# Mutating a minibinder against acyl carrier protein

The target is acyl carrier protein from Bacteroidota, a small protein that carries growing fatty acid chains.

Target sequence: MGIEEIIEKTNLIFVDEFEVDEDELSPDAVLRDALELDSLDYVDLVVAIESCFSVKLVAEDFKKVDTLQSFYDLLAEKVNA

Starting binder, 66 residues: QDLSEDERRAKRRLKRLFEEFIDLLFEDASDDDDDAEDIEEEIERLREEFEDRLPDWVERILKKNQ

Here is the predicted structure of the unmutated complex.
């Protein structure tokens, strides 16, 4: 699965499940701020992503995530591993 | 009444995940003593909501509705 498909599917989750405006989904946006994540929202996000991509995420994975681009890169690593 | 082994594993995983996010998000939480009680109340509220949502998350993770 290529990075473009990963970004496309992930942004659909952001829009459809987290009600984020597509205009806010720039690669430089900070994930926590764009989705307004509290601890429950992180659980929602992990569950949604794992259902979509059949990958496993843990909280430690998010230590290296800041921007949307870094989240896409994490997912590409997990999907293509 | 007894949960399947898969459901019990999913619950434990999700509880660990939630607690790790609590730790991550509140790791830099307030150096100010005035905020400590408010933070503890917020964490307890989040734990209560987590328990309310947990069955739905377990179901979604397992995808065993068939």

The target's site is mostly helical, with hydrophobic L40, Y42, V43, V46, V47, A59 and F62 among S39 and acidic E17, D38, D44 and E50. Two binder helices lie against it.

All structures here, and all verdicts on whether binding rises, falls or holds, come from computation rather than measurement. Each variant mutates the parent sequence, the best binder so far.

## F21->W

Problem: Binder F21, in helix 1, touches target S39, Y42, V46, A59 and F62. What does tryptophan do here?

Solution: It is predicted to impair binding. W21 hydrogen-bonds to the backbone of target S39 but loses V46, and binder L17 and F18 also lose contacts. The larger ring probably crowds its neighbours.

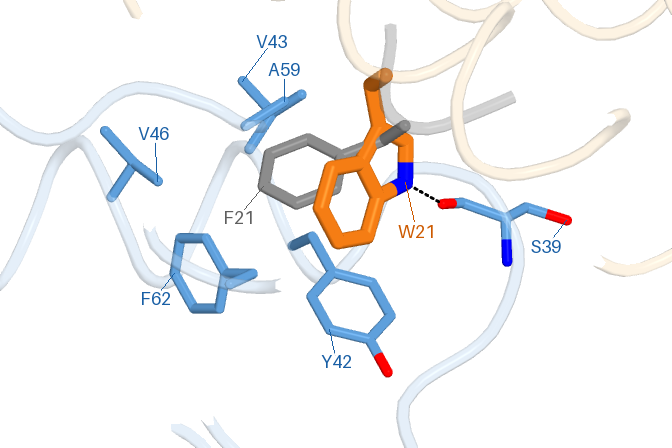
F21->W near target S39, Y42, V46 and F62, with the old side chain gray, the new one orange and target residues blue. Each close-up shows one of several predicted models, with close polar atoms joined by dashes; only those that persist from model to model count as bonds in the text.

## L54->Y and I61->A

Problem: In binder helix 2, L54 has no lasting target contact and I61 rests on target V47. How do tyrosine and alanine fare?

Solution: The pair is predicted to impair binding. Y54 stays off the target, while A61 only grazes V47. Lost hydrophobic packing may contribute, but this variant cannot separate the mutations.

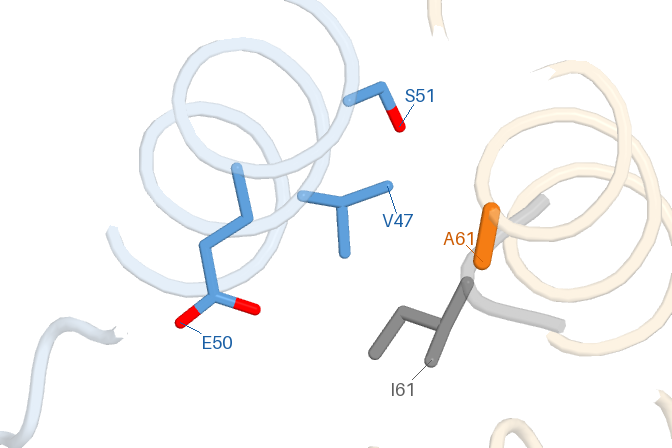
I61->A near target V47, E50 and S51.

## D6->A

Problem: Binder D6, in helix 1, makes no stable contact with the target. Does removing its charge matter?

Solution: Predicted binding is essentially unchanged, and the parent stays. A6 is also out of contact, which likely explains the tolerance.

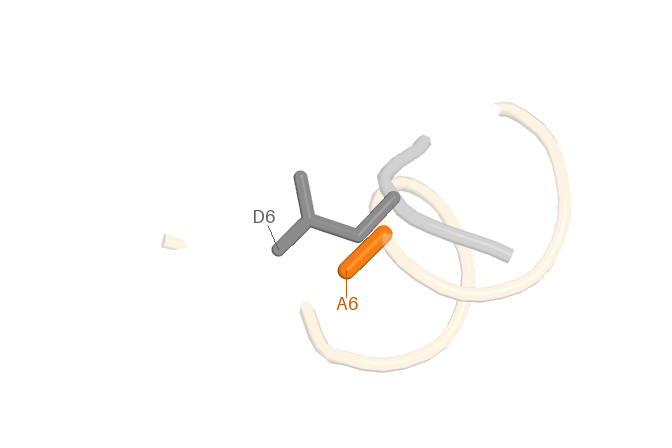
D6->A, with no target residue close enough to draw.

## W57->Y

Problem: Binder W57, in helix 2, covers target V43, D44 and V47 and hydrogen-bonds to D44. What happens with tyrosine?

Solution: Binding is predicted to hold, and the parent stays. Y57 keeps all these contacts, probably because it too combines an aromatic ring with a hydrogen-bond donor.

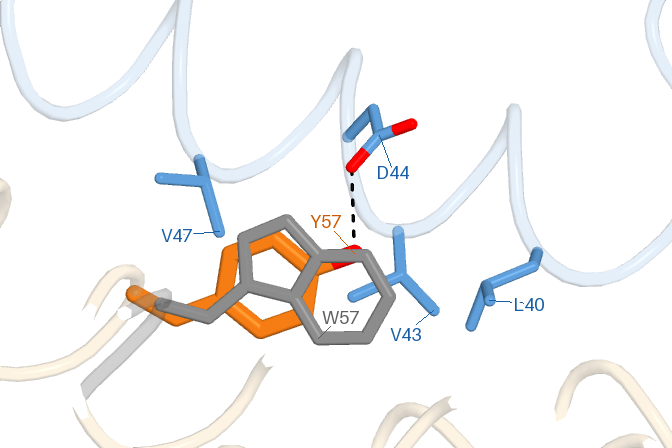
W57->Y near target V43, D44 and V47.

## R13->L and F50->W

Problem: Binder R13, in helix 1, forms a salt bridge with target E50, hydrogen-bonds to the L57 backbone and lies near like-charged K56. Binder F50, in helix 2, brushes target L40. What do leucine and tryptophan bring?

Solution: Together they are predicted to impair binding greatly. L13 scarcely reaches target E50, and W50 still only brushes L40. Losing arginine's polar bonds is a plausible cause, though tryptophan may share the blame.

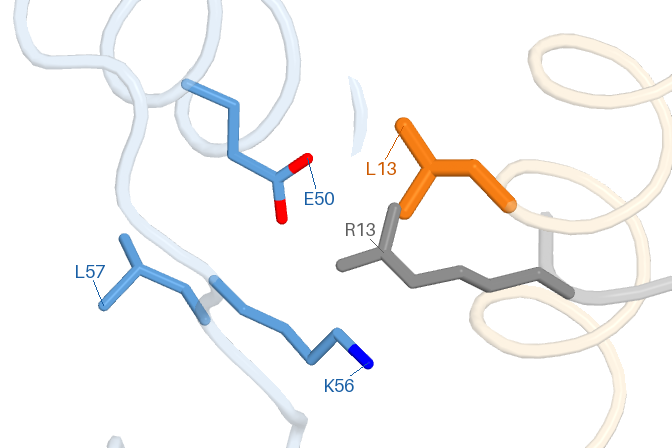
R13->L near target E50, K56 and L57.

## D2->P and L24->M

Problem: Binder D2 sits in a loop, clear of the target, and L24, in helix 1, touches target K63. How do proline and methionine compare?

Solution: This variant is predicted to improve binding and becomes the parent. P2 makes no lasting contact, while M24 lies against target Y42. Binder R13 trades its backbone hydrogen bond for packing on target K56. Flexible methionine may suit the Y42 ring, but neither mutation is tested alone.

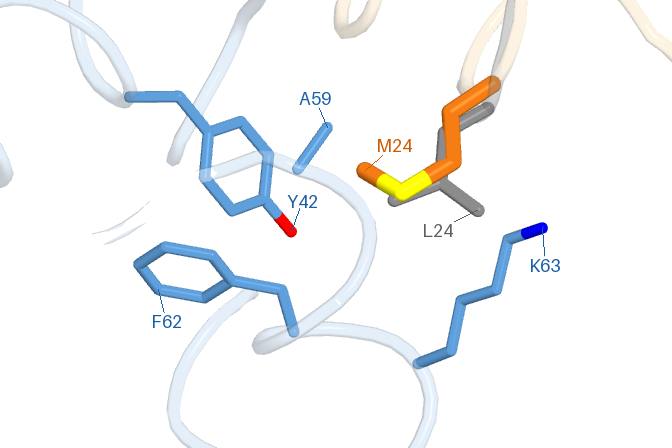
L24->M near target Y42 and K63.

## L54->Y

Problem: Binder L54 still has no lasting target contact. What does tyrosine do by itself?

Solution: It is predicted to impair binding. Y54 remains off the target, yet binder F18 loses target S39 and V43, and binder L17 loses target V58. The bulkier ring may shift the binder's helices, so the earlier loss cannot be pinned on I61->A.

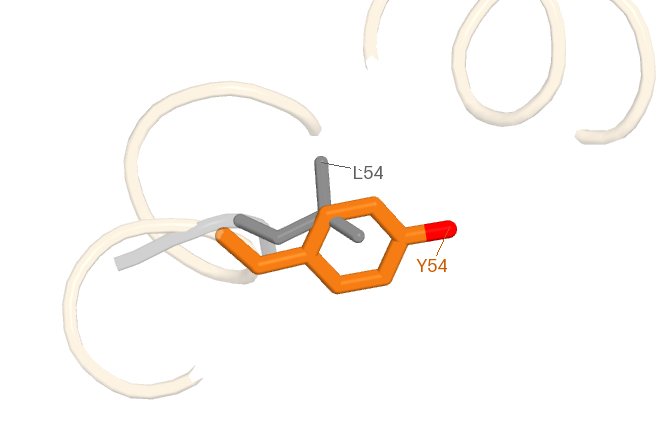
L54->Y, with no target residue within drawing range.

## D28->E

Problem: Binder D28 lies in a loop without stable target contacts. Does a longer acid change anything?

Solution: Predicted binding stays about level, and the parent is kept. E28 has the same charge and likewise finds no partner.

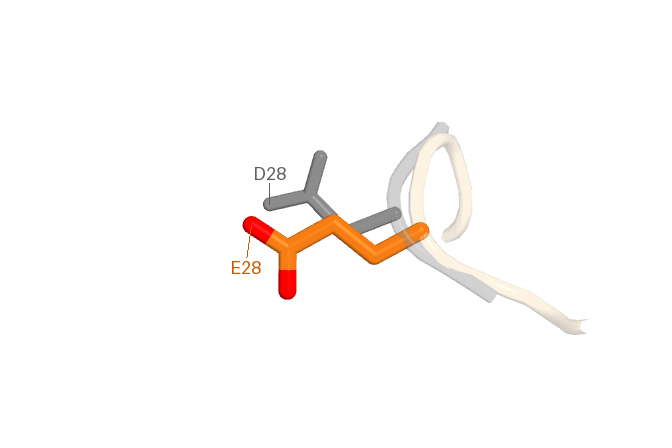
D28->E, with no target residue nearby to show.

## R13->I and E49->T

Problem: Binder R13 pairs with target E50 and leans on K56, while binder E49, in helix 2, touches target L40. How do isoleucine and threonine perform?

Solution: They are predicted to impair binding. T49 retains target L40, but I13 has no lasting contact. The missing salt bridge is the likelier cause, although the mutations are not separated.

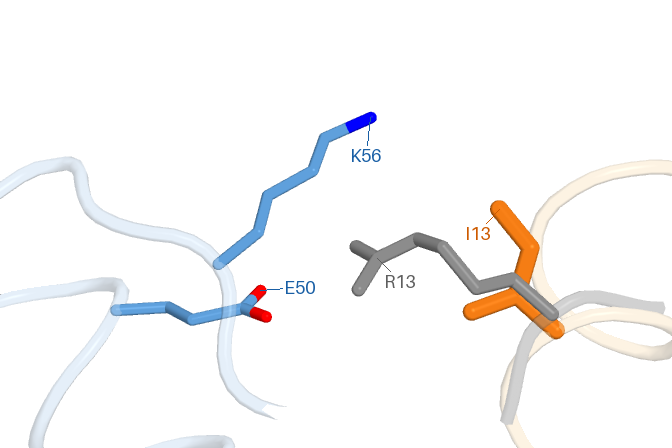
R13->I near target E50 and K56.

## R60->W

Problem: Binder R60, in helix 2, forms a salt bridge with target E17 and lies across V47 and A48. What is tryptophan's effect?

Solution: The swap is predicted to impair binding. W60 keeps target V47 and A48 and adds S51, but the salt bridge goes, and binder W57 and I61 each lose a contact. Extra packing apparently cannot replace the charge pair.

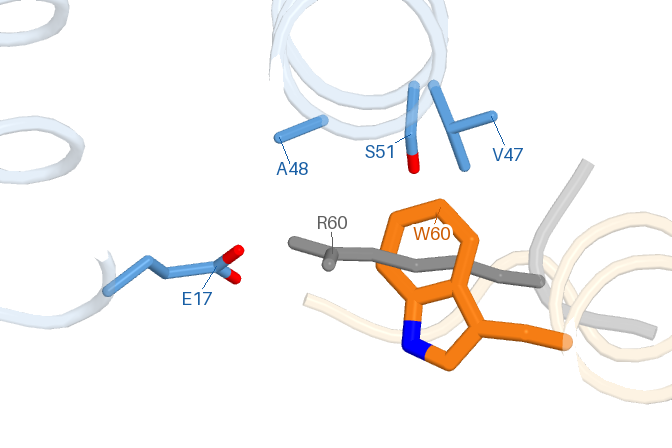
R60->W near target E17, V47, A48 and S51.

## L46->N

Problem: Binder L46, in helix 2, sits against target L40. What follows from a polar asparagine?

Solution: Binding is predicted to be preserved, and the parent stays. N46 only skims target S39 and L40, suggesting that leucine's contact contributes little.

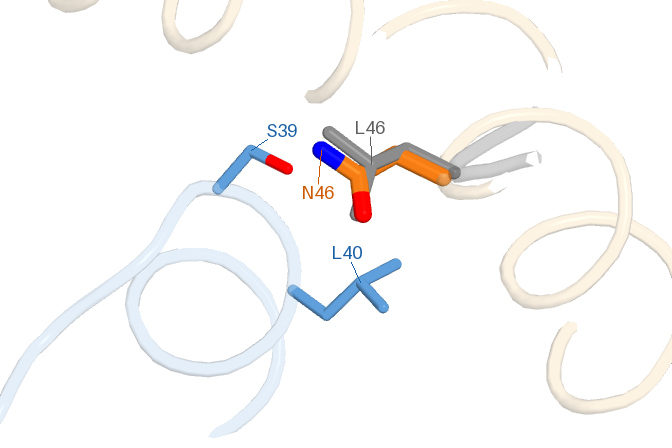
L46->N near target S39 and L40.

## F18->Y

Problem: Binder F18, in helix 1, nestles against target S39, L40 and V43. What does an added hydroxyl do?

Solution: It is predicted to impair binding severely. No reliable bound arrangement emerges, so the new contacts are unknown. Possibly this largely hydrophobic spot offers the hydroxyl neither room nor a partner.

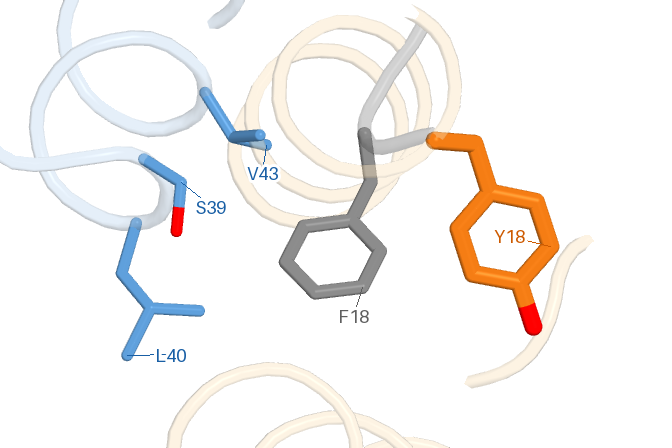
F18->Y near target S39, L40 and V43, with the variant laid onto the parent's pose.

## F21->M

Problem: Binder F21 still touches target S39, Y42, V46, A59 and F62. How does methionine fare?

Solution: Predicted binding barely moves, and the parent is retained. M21 keeps target S39, Y42 and A59 but loses V46 and F62, while binder L14 gains target V47. A flexible hydrophobic chain seems to fit where bulky tryptophan does not.

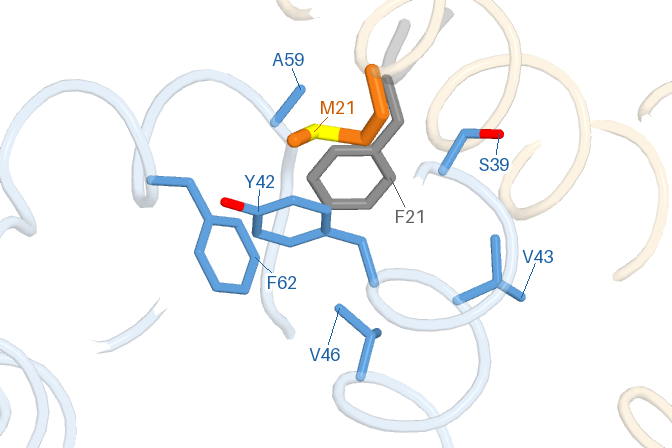
F21->M near target S39, Y42, V46, A59 and F62.

## F21->Y and I61->R

Problem: Binder F21 occupies that same patch, and binder I61 now touches target V47 and E50. What do tyrosine and arginine do?

Solution: The combination is predicted to impair binding sharply. Y21 hydrogen-bonds to the backbone of target S39 and gains L40, but leaves V46, A59 and F62. R61 forms a salt bridge with target E50 and gives up V47. The new polar bonds seem not to repay the lost packing, though each mutation's share is unknown.

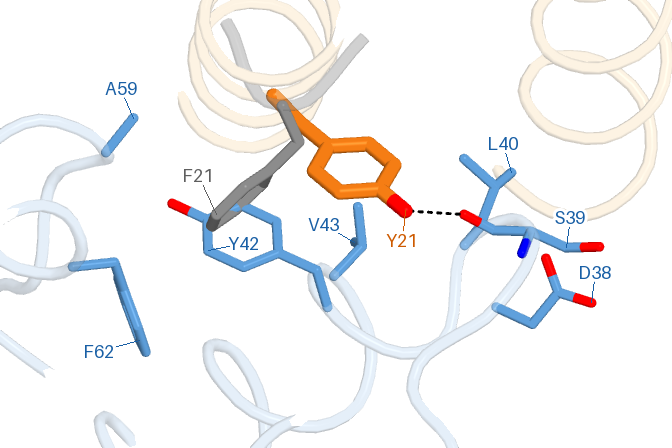
F21->Y near target S39, L40, Y42, A59 and F62.

## L46->F

Problem: Binder L46 contacts only target L40. Does an aromatic ring make a difference?

Solution: Binding is predicted to remain similar, so the parent stands. F46 touches target D38 as well as L40. With asparagine also tolerated, the position appears undemanding.

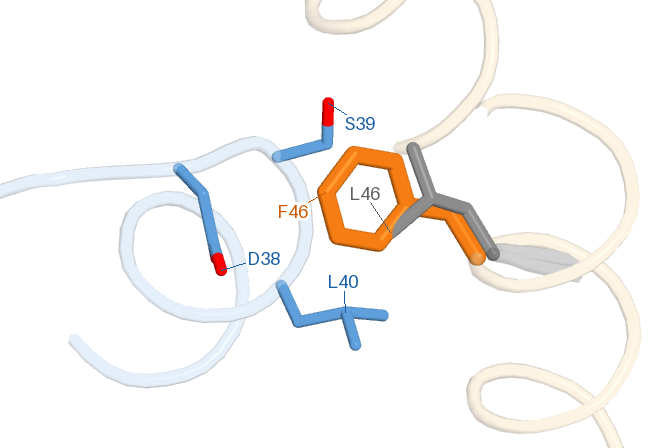
L46->F near target D38 and L40.

## K64->A

Problem: Binder K64, late in helix 2, has no settled target contact. What comes of shortening it to alanine?

Solution: This is predicted to improve binding, and the variant becomes the parent. A64 fits against target E50 and S51, and binder N65 gains a hydrogen bond to target K56. The small side chain probably lets the helix end approach more closely.

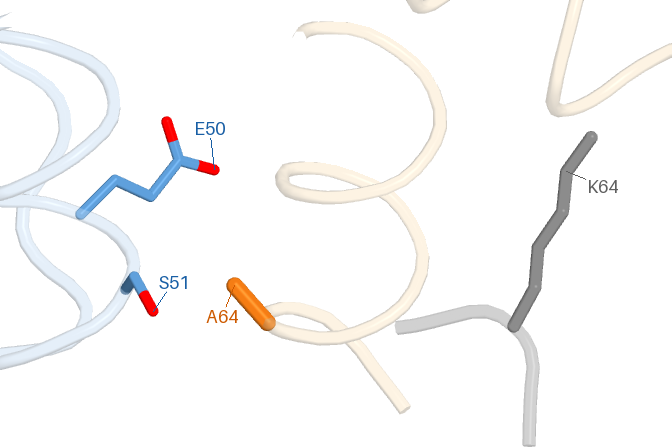
K64->A near target E50 and S51, with the old binder laid onto the new pose.

## E27->A

Problem: Binder E27 is a loop residue without a lasting target partner. How does alanine affect things?

Solution: Predicted binding is much the same, and the parent stays. A27 is also out of contact. The bond from binder N65 to target K56 disappears, hinting that it is dispensable.

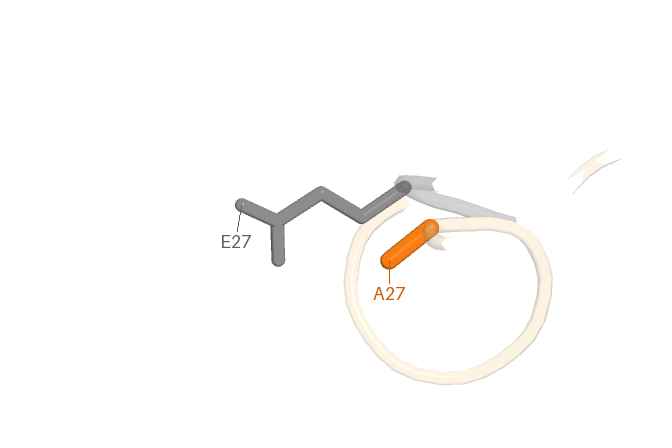
E27->A, with no target residue near enough to appear.

## E20->D and D28->E

Problem: Binder E20, in helix 1, grazes target V58 and A59, while binder D28 has no stable contact. What if they exchange acids?

Solution: Binding is predicted to hold steady, and neither mutation is kept. D20 grazes only target A59, and E28 stays clear. Both keep their charge and seemingly have little to lose.

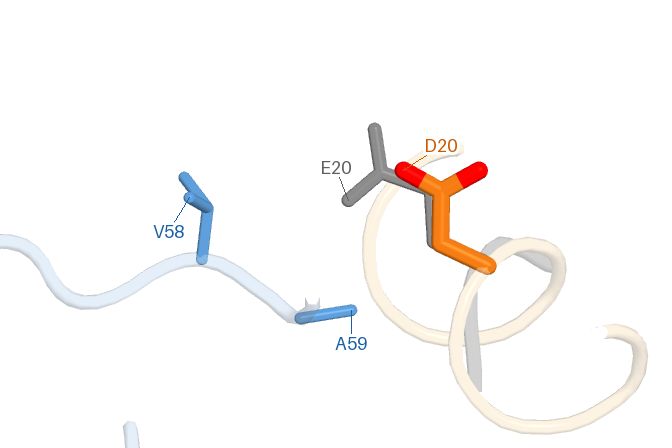
E20->D near target V58 and A59.

## R13->F and L54->Y

Problem: Binder R13 engages target E50 and K56, and binder L54 remains off the target. How do two aromatic replacements fare?

Solution: They are predicted to impair binding heavily. F13 touches target V46 instead, Y54 makes no lasting contact, and binder F18 loses target S39 and V43. L54->Y is unfavorable alone, and the broken salt bridge probably adds to the cost.

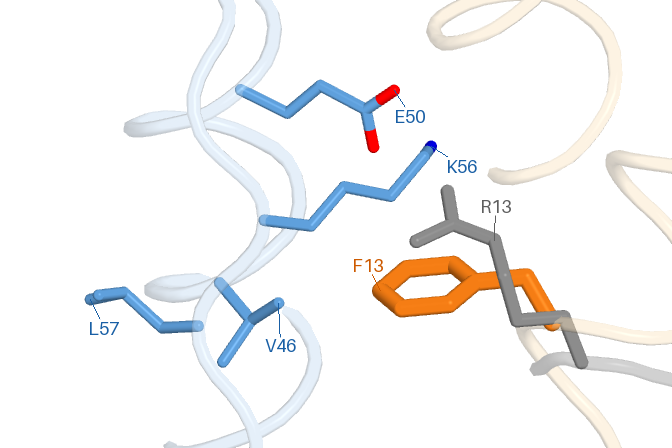
R13->F near target V46, E50 and K56.

## What this target wants

The best design carries D2->P, L24->M and K64->A. It is predicted to bind far better than the start, with a confidently modelled interface.

Final sequence: QPLSEDERRAKRRLKRLFEEFIDMLFEDASDDDDDAEDIEEEIERLREEFEDRLPDWVERILKANQ

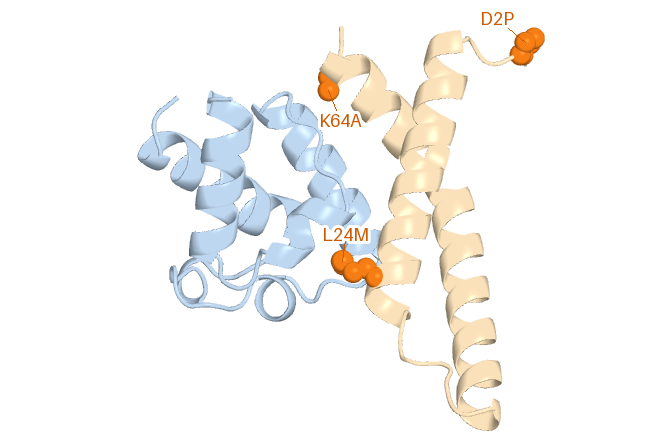
The final complex, with the target pale blue, the binder pale orange and side chains that differ from the start as orange spheres.

The predictions favor a hydrophobic centre on binder helix 1: phenylalanine at 18 against target L40 and V43, and phenylalanine or methionine at 21 against target Y42 and A59, flanked by binder L17, I22, M24 and L25. On helix 2, they favor tryptophan or tyrosine at 57, bonding to target D44, isoleucine at 61 over target V47, and a small alanine at 64.

Around this centre, binder R13, R53 and R60 pair with target E50, D44 and E17. Every variant replacing R13 or R60 has weaker predicted binding, although R13 is never mutated alone and R53 is untested.

Binder positions 6, 20, 27, 28 and 46 tolerate the changes tried. The predictions argue against tyrosine at 18 or 54, rings larger than phenylalanine at 21, and trading the arginines' salt bridges for hydrophobic bulk.